Client: The target is a MerR family transcriptional regulator from Pseudomonadota.

Target sequence: MPRYTLDQLESLTGLPRRTLRYYMQIGLVDRPIGETRAAYYTDRHLEQFLRVRRLSEEGVSLERIRNLMAGGDSPVPLAPARPGAVRVLSHVHVAPGLELQVDPEQARLSPAQLRHFVQEVINLLEKNLEHH

Starting nanobody, numbered sequentially: EVQLVESGGGLVQPGGSLRLSCAASGSISGIILQAWYRQAPGKGRELVAGINSKGFLFYADSVKGRFTISRDNAKNTLYLQMNSLRPEDTAVYYCAFFRLGRGSLKLRAYWGQGTLVTVSS

Folding the sequences together gives this model.
């Protein structure tokens, strides 16, 4: 199994060294194996750093990240909002009393794809109303 | 599922050059790290060079200035150009791609079978 230095993890993860140390200090990532100049990291540490990075980029709170890291293999739920977090949602008007709420980052739809989808929903609604 | 096949290893004299290739088949969606490792007899596998999803490059100190990692996204191929080879570069070289699972956030490593590089006079 490969052994990594902290400098290698900084390069591989794209996280600043101070961030790597911070995550270890607060217990989100395991401390290195060994002591001082003999310390090294493994693929497990690499996974932990990349997992924390992904969850943090998705807006998951540090407390929630800690629980997920401790819980192991559970699927990641949608990130809950935290104080100061900003989430941008599109509200698409379909009809009086009917809106679609879309998270553009998670839907991974281009504006054109979303417009086509909405038009098909509108068409379906019109068809159902015509069956009176 | 990614399958990796290395090629380009061989016997070369000190000071010589080799170019290693790692051809990937299957989906590379979600690959966040592509790297070359090597393992000399009786030693652990060590990171030689890598390129992350943001395009940043890493080189081990022992190979800086002599080795160049690159990739061709159109061919899904990772390369390692090895110049000014030394006897201590003798090792089996492994290509590795790492995927971070979207839901599970598990890091999965895909390894090739390795290609032998022997640097001997």
């Amino acid at each position: 199994m490969p052994r990594y230095t902290l400098d290698q993890l900084e390069s591989l993860t794209g996280l600043p060294r101070r961030t790597l140390r911070y995550y270890m200090q607060i217990g989100l990532v395991d401390r290195p194996i060994g002591e001082t100049r003999a310390a090294y990291y493994t693929d497990r540490h690499l996974e932990q750093f990349l997992r924390v990075r992904r969850l943090s980029e998705e807006g998951v709170s540090l407390e929630r990240i800690r629980n997920l890291m401790a819980g192991g293999d559970s699927p990641v739920p949608l990130a809950p909002a935290r104080p100061g977090a900003v989430r941008v949602l599109s509200h698409v008007h379909v009809a009086p009393g009917l809106e679609l709420q879309v998270d553009p980052e998670q839907a991974r739809l281009s504006p054109a794809q979303l417009r086509h989808f909405v038009q098909e929903v509108i068409n379906l609604l019109e068809k159902n109303l015509e069956h009176h | 599922e990614v399958q990796l096949v290395e090629s380009g290893g061989g016997l070369v004299q000190p000071g010589g050059s080799l170019r290693l290739s790692c051809a990937a088949s299957g989906s590379i969606s979600g690959i966040i790290l592509q790297a070359w490792y090597r393992q000399a007899p009786g030693k652990g596998r060590e990171l030689v060079a890598g390129i992350n999803s943001k395009g940043f490059l890493f080189y081990a100190d022992s190979v800086k200035g002599r080795f160049t990692i690159s990739r061709d996204n159109a061919k899904n191929t990772l390369y390692l150009q090895m110049n000014s080879l030394r006897p201590e570069d003798t090792a089996v070289y492994y290509c590795a791609f790492f995927r971070l699972g979207r839901g599970s956030l598990k890091l999965r490593a895909y390894w090739g079978q390795g290609t032998l590089v022997t640097v001997s006079s």

Consultant: All structures and binding effects here are computed, not measured.

Client: The first variant changes L to A at position 33, in CDR1, and S to I at position 53, in CDR2. L33 rests against target L12, while S53 only grazes target R53. What happens?

Consultant: It underperforms the starting design badly in silico, with no reliable binding pose. Alanine may leave a hydrophobic gap, but either replacement could be responsible.

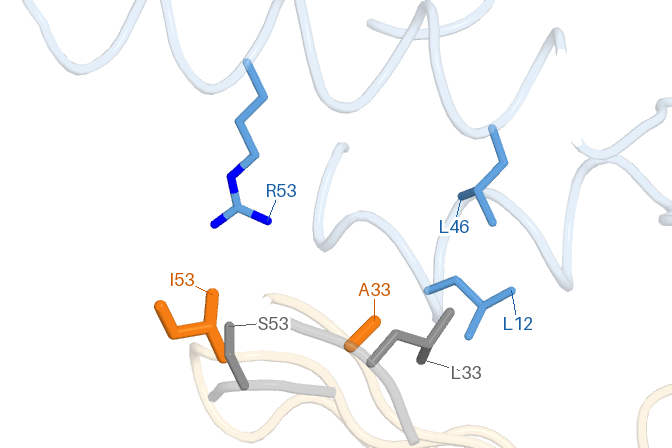
L to A at position 33 and S to I at position 53 near target L12, L46 and R53, with old side chains gray, new ones orange and target residues blue. Here and below, any dashes link polar atoms that lie close in one sampled model; the text goes by what most predictions agree on, which may be fewer bonds.

Client: In CDR3, what about S to N at position 104 with L to S at position 107? S104 brushes target R51. L107 lies against target L46, E47 and L50, and its backbone hydrogen-bonds to E47.

Consultant: The modelled interaction gets far weaker, and no convincing pose emerges. Serine gives up leucine's nonpolar surface, a plausible cost, though the asparagine may matter too.

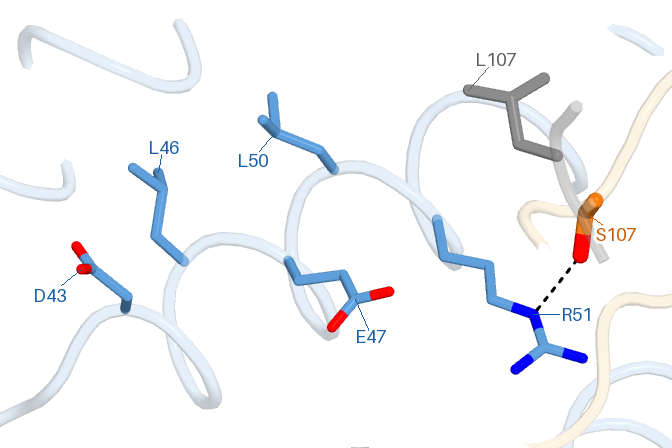
L to S at position 107, with target L46, E47, L50 and R51.

Client: Take R to K at position 102 and L to Q at position 105, both in CDR3. R102 hardly reaches target R54. L105 contacts target R51 and L55, with a backbone hydrogen bond to R51.

Consultant: This is a much poorer predicted binder. Its placement is uncertain, so contacts cannot say which replacement hurts.

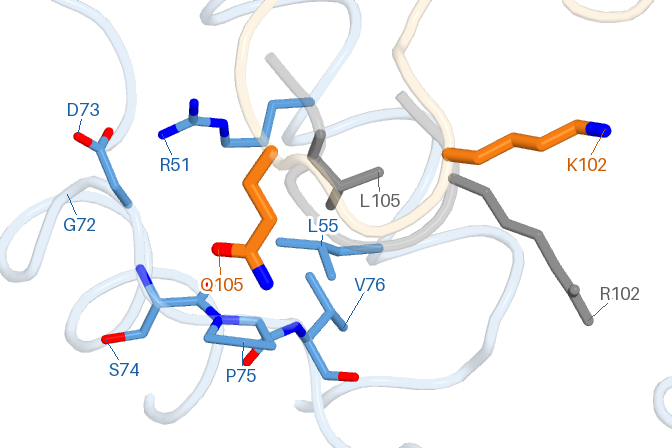
R to K at position 102 and L to Q at position 105, overlaid on the earlier pose near target R51 and L55.

Client: How about N to G at position 52, in CDR2, with L to V at position 107? N52 hydrogen-bonds to the backbone of target S11, and L107 covers target L46, E47 and L50.

Consultant: The variant underperforms heavily in silico and has no dependable pose. Glycine removes a hydrogen-bonding side chain and valine has less reach than leucine, so either might contribute.

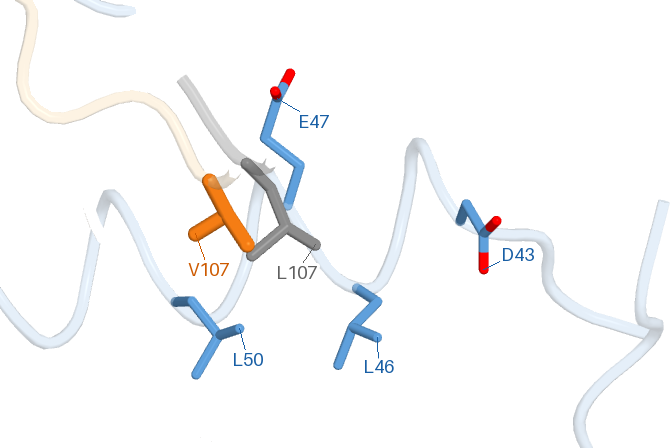
L to V at position 107, overlaid on the earlier pose near target L46, E47 and L50.

Client: And F to R at position 58 alone? That CDR2 ring sits against target Q8 and S11.

Consultant: Predicted binding is far weaker, without a trustworthy pose. A flexible, charged arginine is probably a bad substitute for a flat, nonpolar face against this helix.

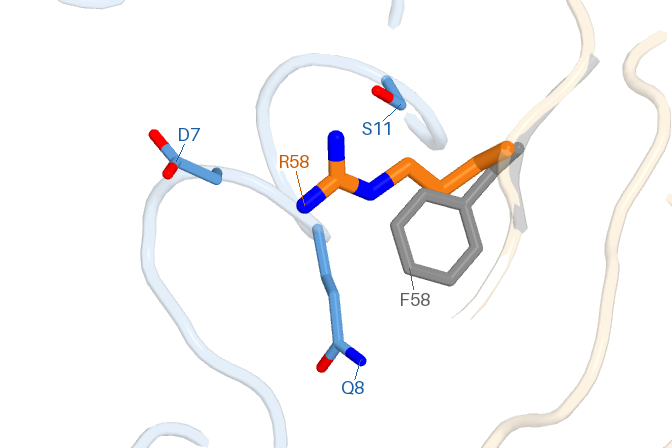
F to R at position 58, overlaid on the earlier pose near target D7, Q8 and S11.

Client: What does S to G at position 104 do? The serine makes only glancing contact with target R51.

Consultant: It gives a much poorer predicted binder, with no settled pose. So faint a contact does not explain that. Perhaps serine helps shape CDR3 and glycine loosens it.

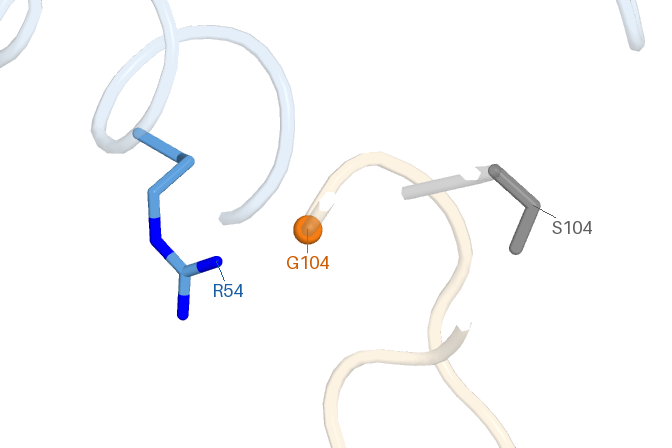
S to G at position 104, overlaid on the earlier pose near target R54.

Client: Consider L to K at position 105, where leucine contacts target R51 and L55.

Consultant: The modelled interaction weakens sharply, and the nanobody cannot be placed with confidence. A positive charge beside target R51 is a likely reason. The starting design is still the current lead.

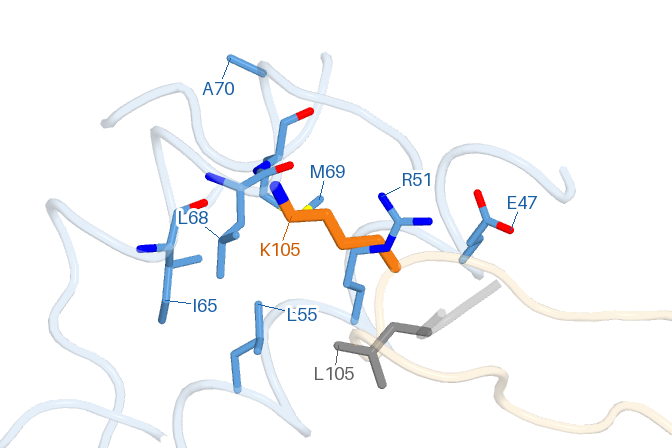
L to K at position 105, overlaid on the earlier pose near target E47, R51 and L55.

Client: What about F to Y at position 98, in CDR3? The phenylalanine just skims target Y4, D43 and L46.

Consultant: It outperforms the start by a wide margin in silico and becomes the current lead. Y98 hydrogen-bonds to target Y4 and D43 and presses against D43 and L46. The added hydroxyl seems to anchor the ring between polar partners, outweighing the lost contacts of binder I32 with target L50 and binder F58 with target Q8.

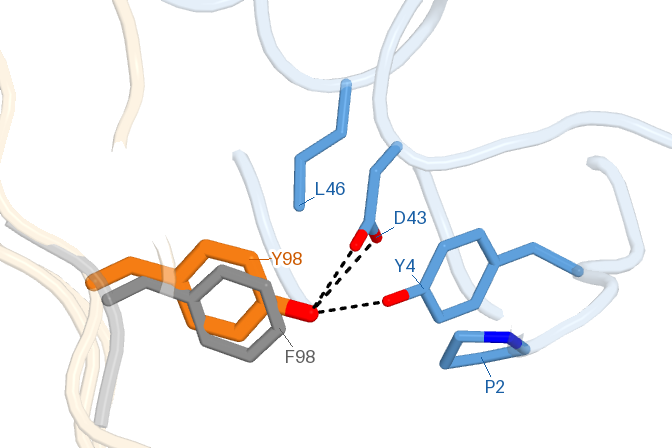
F to Y at position 98, with target P2, Y4, D43 and L46.

Client: Keeping Y98, take L to F at position 100 and S to P at position 104. L100, in CDR3, rests on target L50 and R54, and S104 grazes target R51.

Consultant: This is a far poorer predicted binder than the current lead. The pose shifts, with F100 against target R51 and R54, and P104 against target L55. Despite some gains elsewhere, binder Y98 stops pressing on target D43, and binder L107 leaves target L46. The bulkier ring or the rigid proline may be displacing CDR3.

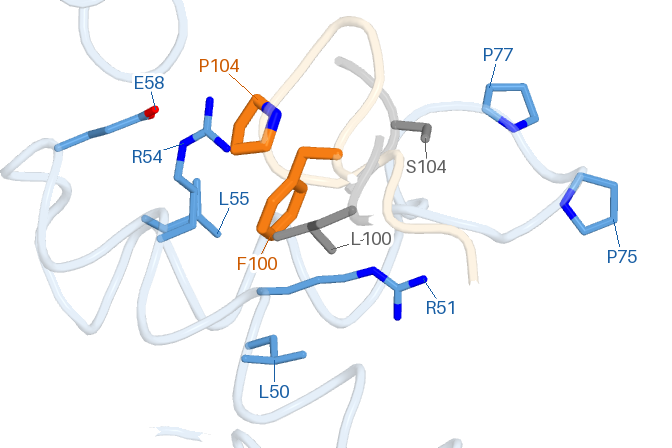
L to F at position 100 and S to P at position 104, with target L50, R51, R54 and L55.

Client: Next is F to K at position 56, in CDR2, with K to R at position 106, in CDR3. F56 has no lasting target contact, and K106 sits near the like charge of target R51.

Consultant: The modelled interaction gets stronger, and both replacements join the current lead. K56 still has no consistent partner and R106 remains near target R51, so the contacts do not explain the gain.

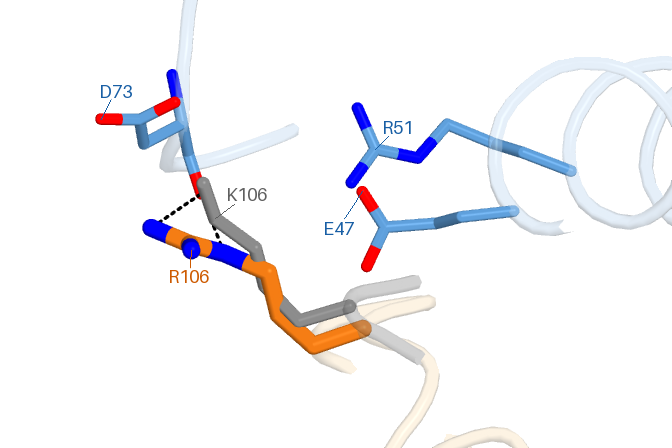
K to R at position 106, with target E47, R51 and D73.

Client: What about L to I at position 33 and S to P at position 53? In the current lead, L33 touches target L12 and L46, and S53 hydrogen-bonds to target R53.

Consultant: The pair outperforms in silico and is carried forward. I33 touches target L50 as well as L12 and L46, while P53 nestles against target T13 and R53. Better nonpolar fit may offset losing the serine's hydrogen bond and the one from binder N52 to target S11. Neither replacement can be credited alone.

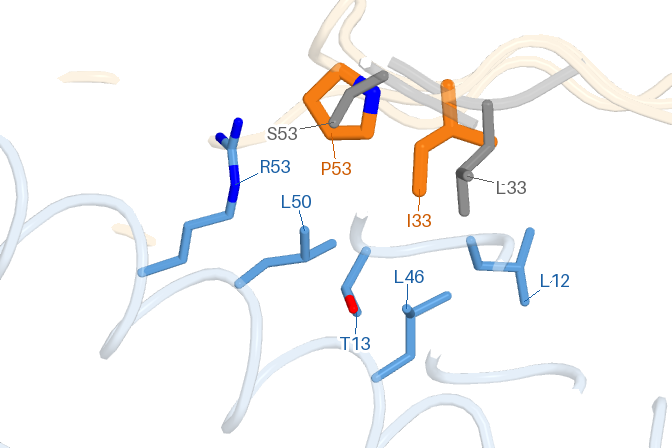
L to I at position 33 and S to P at position 53, with target L12, T13, L46, L50 and R53.

Client: Now I to W at position 33 and L to Y at position 100. I33 meets target L12, L46 and L50, and L100 meets target L50 and R54.

Consultant: Predicted binding becomes much weaker. W33 keeps only target L12, and Y100 scarcely reaches L50 and R54. Binder I32 also loses target L50, and binder P53 loses target T13. One or both rings are probably too bulky for this leucine patch.

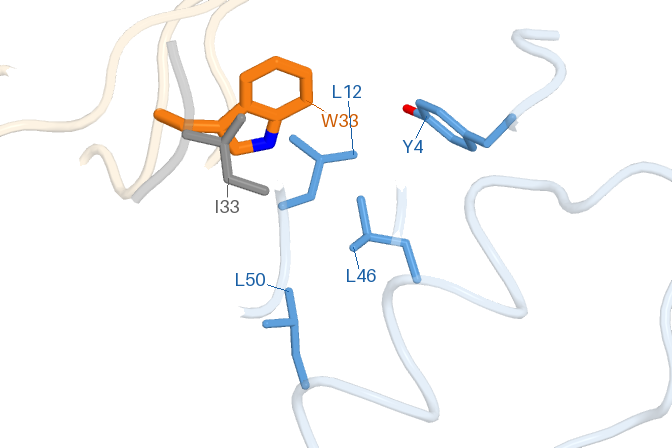
I to W at position 33, with target Y4, L12, L46 and L50.

Client: How do K to N at position 54, in CDR2, and L to G at position 105 fare? K54 lies against target R53 despite their like charges. L105 now contacts target R51, R54 and L55.

Consultant: They perform about the same in silico, so the current lead stays. N54 hydrogen-bonds to target R53, while G105 only brushes target R51. The backbones of binder L100 and G101 gain hydrogen bonds to target R54, which may make up for the missing leucine.

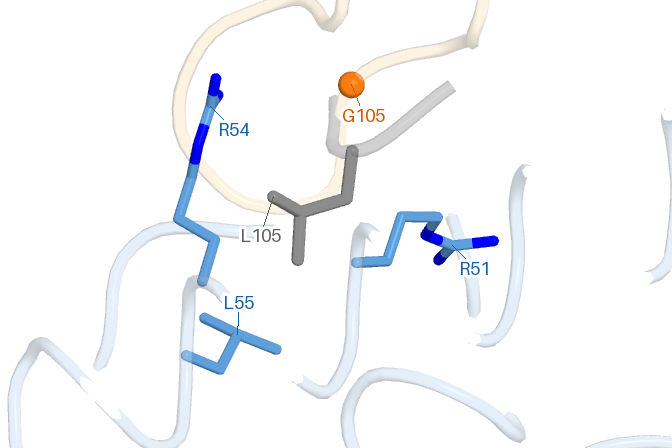
L to G at position 105, with target R51, R54 and L55.

Client: Take F to A at position 58 with Y to L at position 98. F58 now rests on target S11 and L12. Y98 hydrogen-bonds to target Y4 and D43 and touches L46.

Consultant: The variant is a poorer predicted binder. In a shifted pose, A58 contacts target Q8 and L12, while L98 makes only faint contact with L46. Losing the tyrosine's hydrogen bonds is a likely cost, though the smaller residue at 58 may add to it.

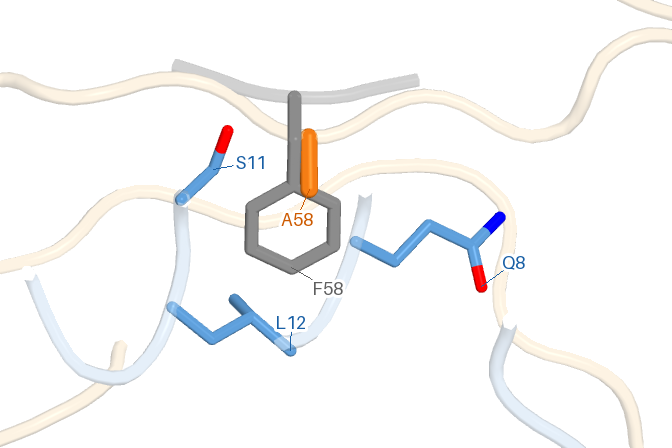
F to A at position 58, with the old binder overlaid on the new pose near target Q8, S11 and L12.

Client: And R to T at position 106? The arginine is close to the positive charge of target R51.

Consultant: The modelled interaction is essentially unchanged, and the current lead stands. T106 lightly touches target E47 and R51. Removing the like charge brings no clear benefit, suggesting that this repulsion matters little.

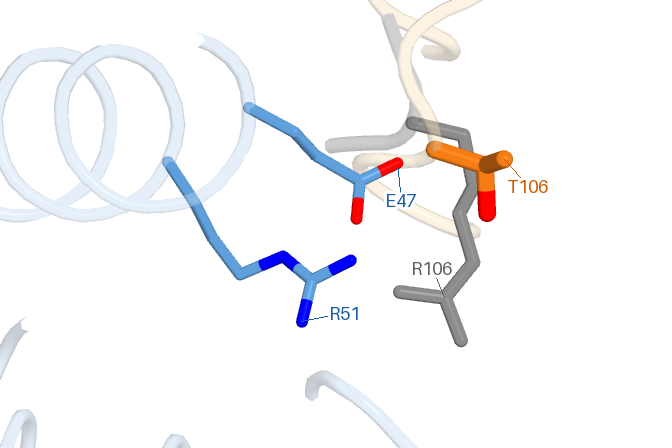
R to T at position 106, with target E47 and R51.

Client: What about L to Y at position 105? The leucine lies along target R51, R54 and L55, with its backbone bonded to R51.

Consultant: It is about as good a predicted binder, and is not carried forward. Y105 keeps those contacts and adds a hydrogen bond to target E58. That bond may gain little over hydrogen bonding to water.

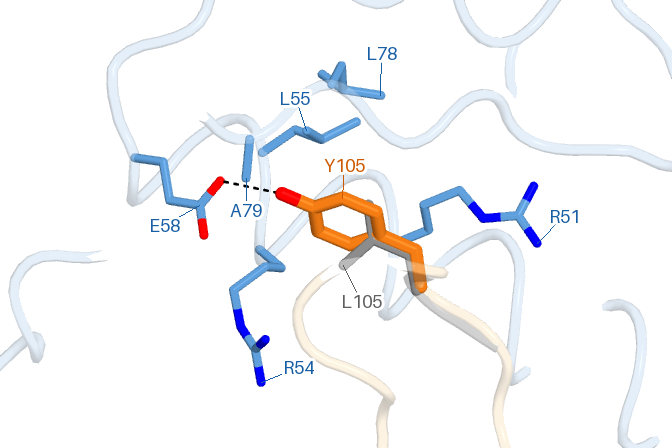
L to Y at position 105, with the old binder overlaid on the new pose near target R51, R54, L55 and E58.

Client: Consider I to L at position 32, in CDR1, and L to T at position 100. Both old residues touch target L50, and L100 also touches target R54.

Consultant: This variant underperforms in silico. L32 keeps its contact with target L50, whereas T100 trades leucine's contacts for a hydrogen bond to target R54. Reduced nonpolar cover is the likelier cause, although the two replacements are not separated.

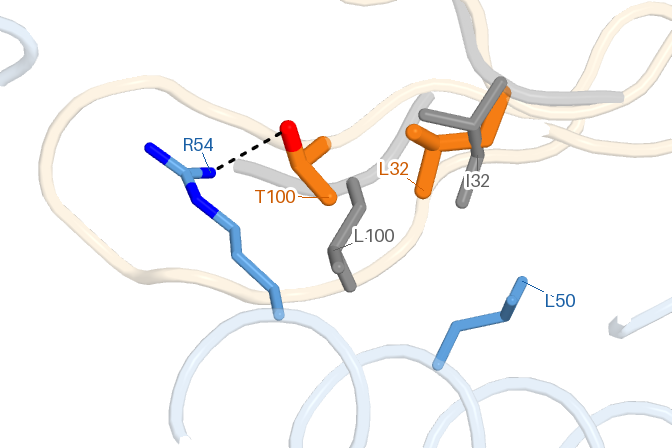
I to L at position 32 and L to T at position 100, with the old binder overlaid on the new pose near target L50 and R54.

Client: What of K to H at position 54 with L to D at position 105? K54 sits against target R53, and L105 against target R51, R54 and L55.

Consultant: The modelled interaction holds about level. H54 hydrogen-bonds to target E57, and D105 just grazes target E47. As with glycine at 105, the backbones of binder L100 and G101 bond to target R54, possibly compensating.

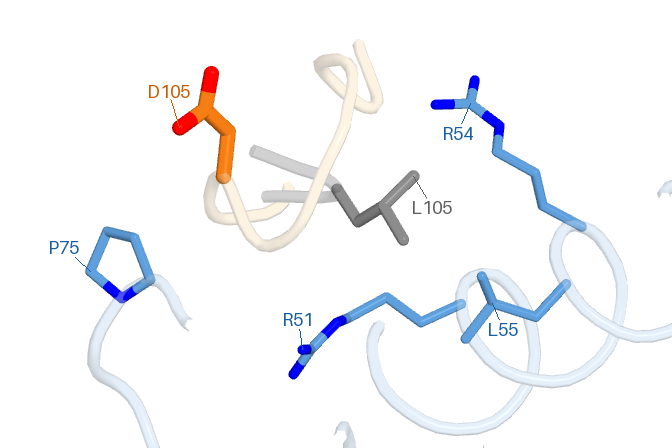
L to D at position 105, with target R51, R54 and L55.

Client: Which design comes out best overall?

Consultant: The current lead, with L to I at position 33, S to P at position 53, F to K at position 56, F to Y at position 98 and K to R at position 106. It is a far better predicted binder than the start, with a confidently modelled interface.

Final sequence: EVQLVESGGGLVQPGGSLRLSCAASGSISGIIIQAWYRQAPGKGRELVAGINPKGKLFYADSVKGRFTISRDNAKNTLYLQMNSLRPEDTAVYYCAFYRLGRGSLRLRAYWGQGTLVTVSS

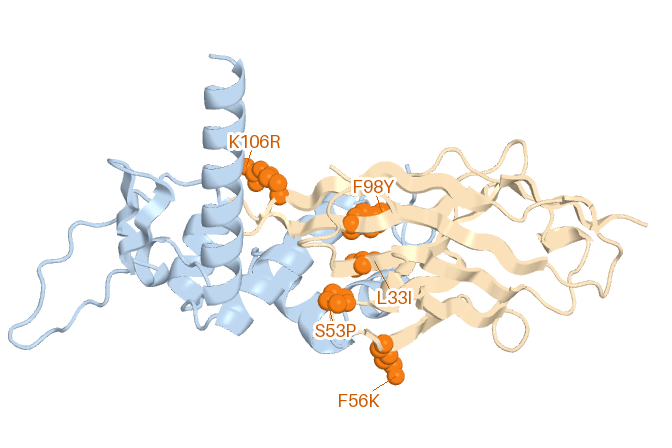
The whole final complex, with the target pale blue, the binder pale orange and side chains that differ from the start as orange spheres.

Client: So what does this target want from a binder?

Consultant: The predictions favor tyrosine at binder position 98, hydrogen-bonding to target Y4 and D43, which is the clearest single gain. They also favor medium-sized aliphatic side chains over target L12, L46 and L50, supplied by binder I32, I33, L100 and L107. Binder P53 fits against target T13 and R53, and binder F58 against target S11 and L12. Framework residues Y37, L47 and W111 cover the target's N-terminal region.

Binder positions 54, 105 and 106 look more tolerant in the improved design, and extra hydrogen bonds there bring no clear predicted gain. The predictions argue against arginine at 58, glycine at 104 and lysine at 105, each tried alone on the starting design. Less certainly, since the evidence comes from paired replacements, they disfavor large rings or smaller side chains at 33 and 100, and shortening L107.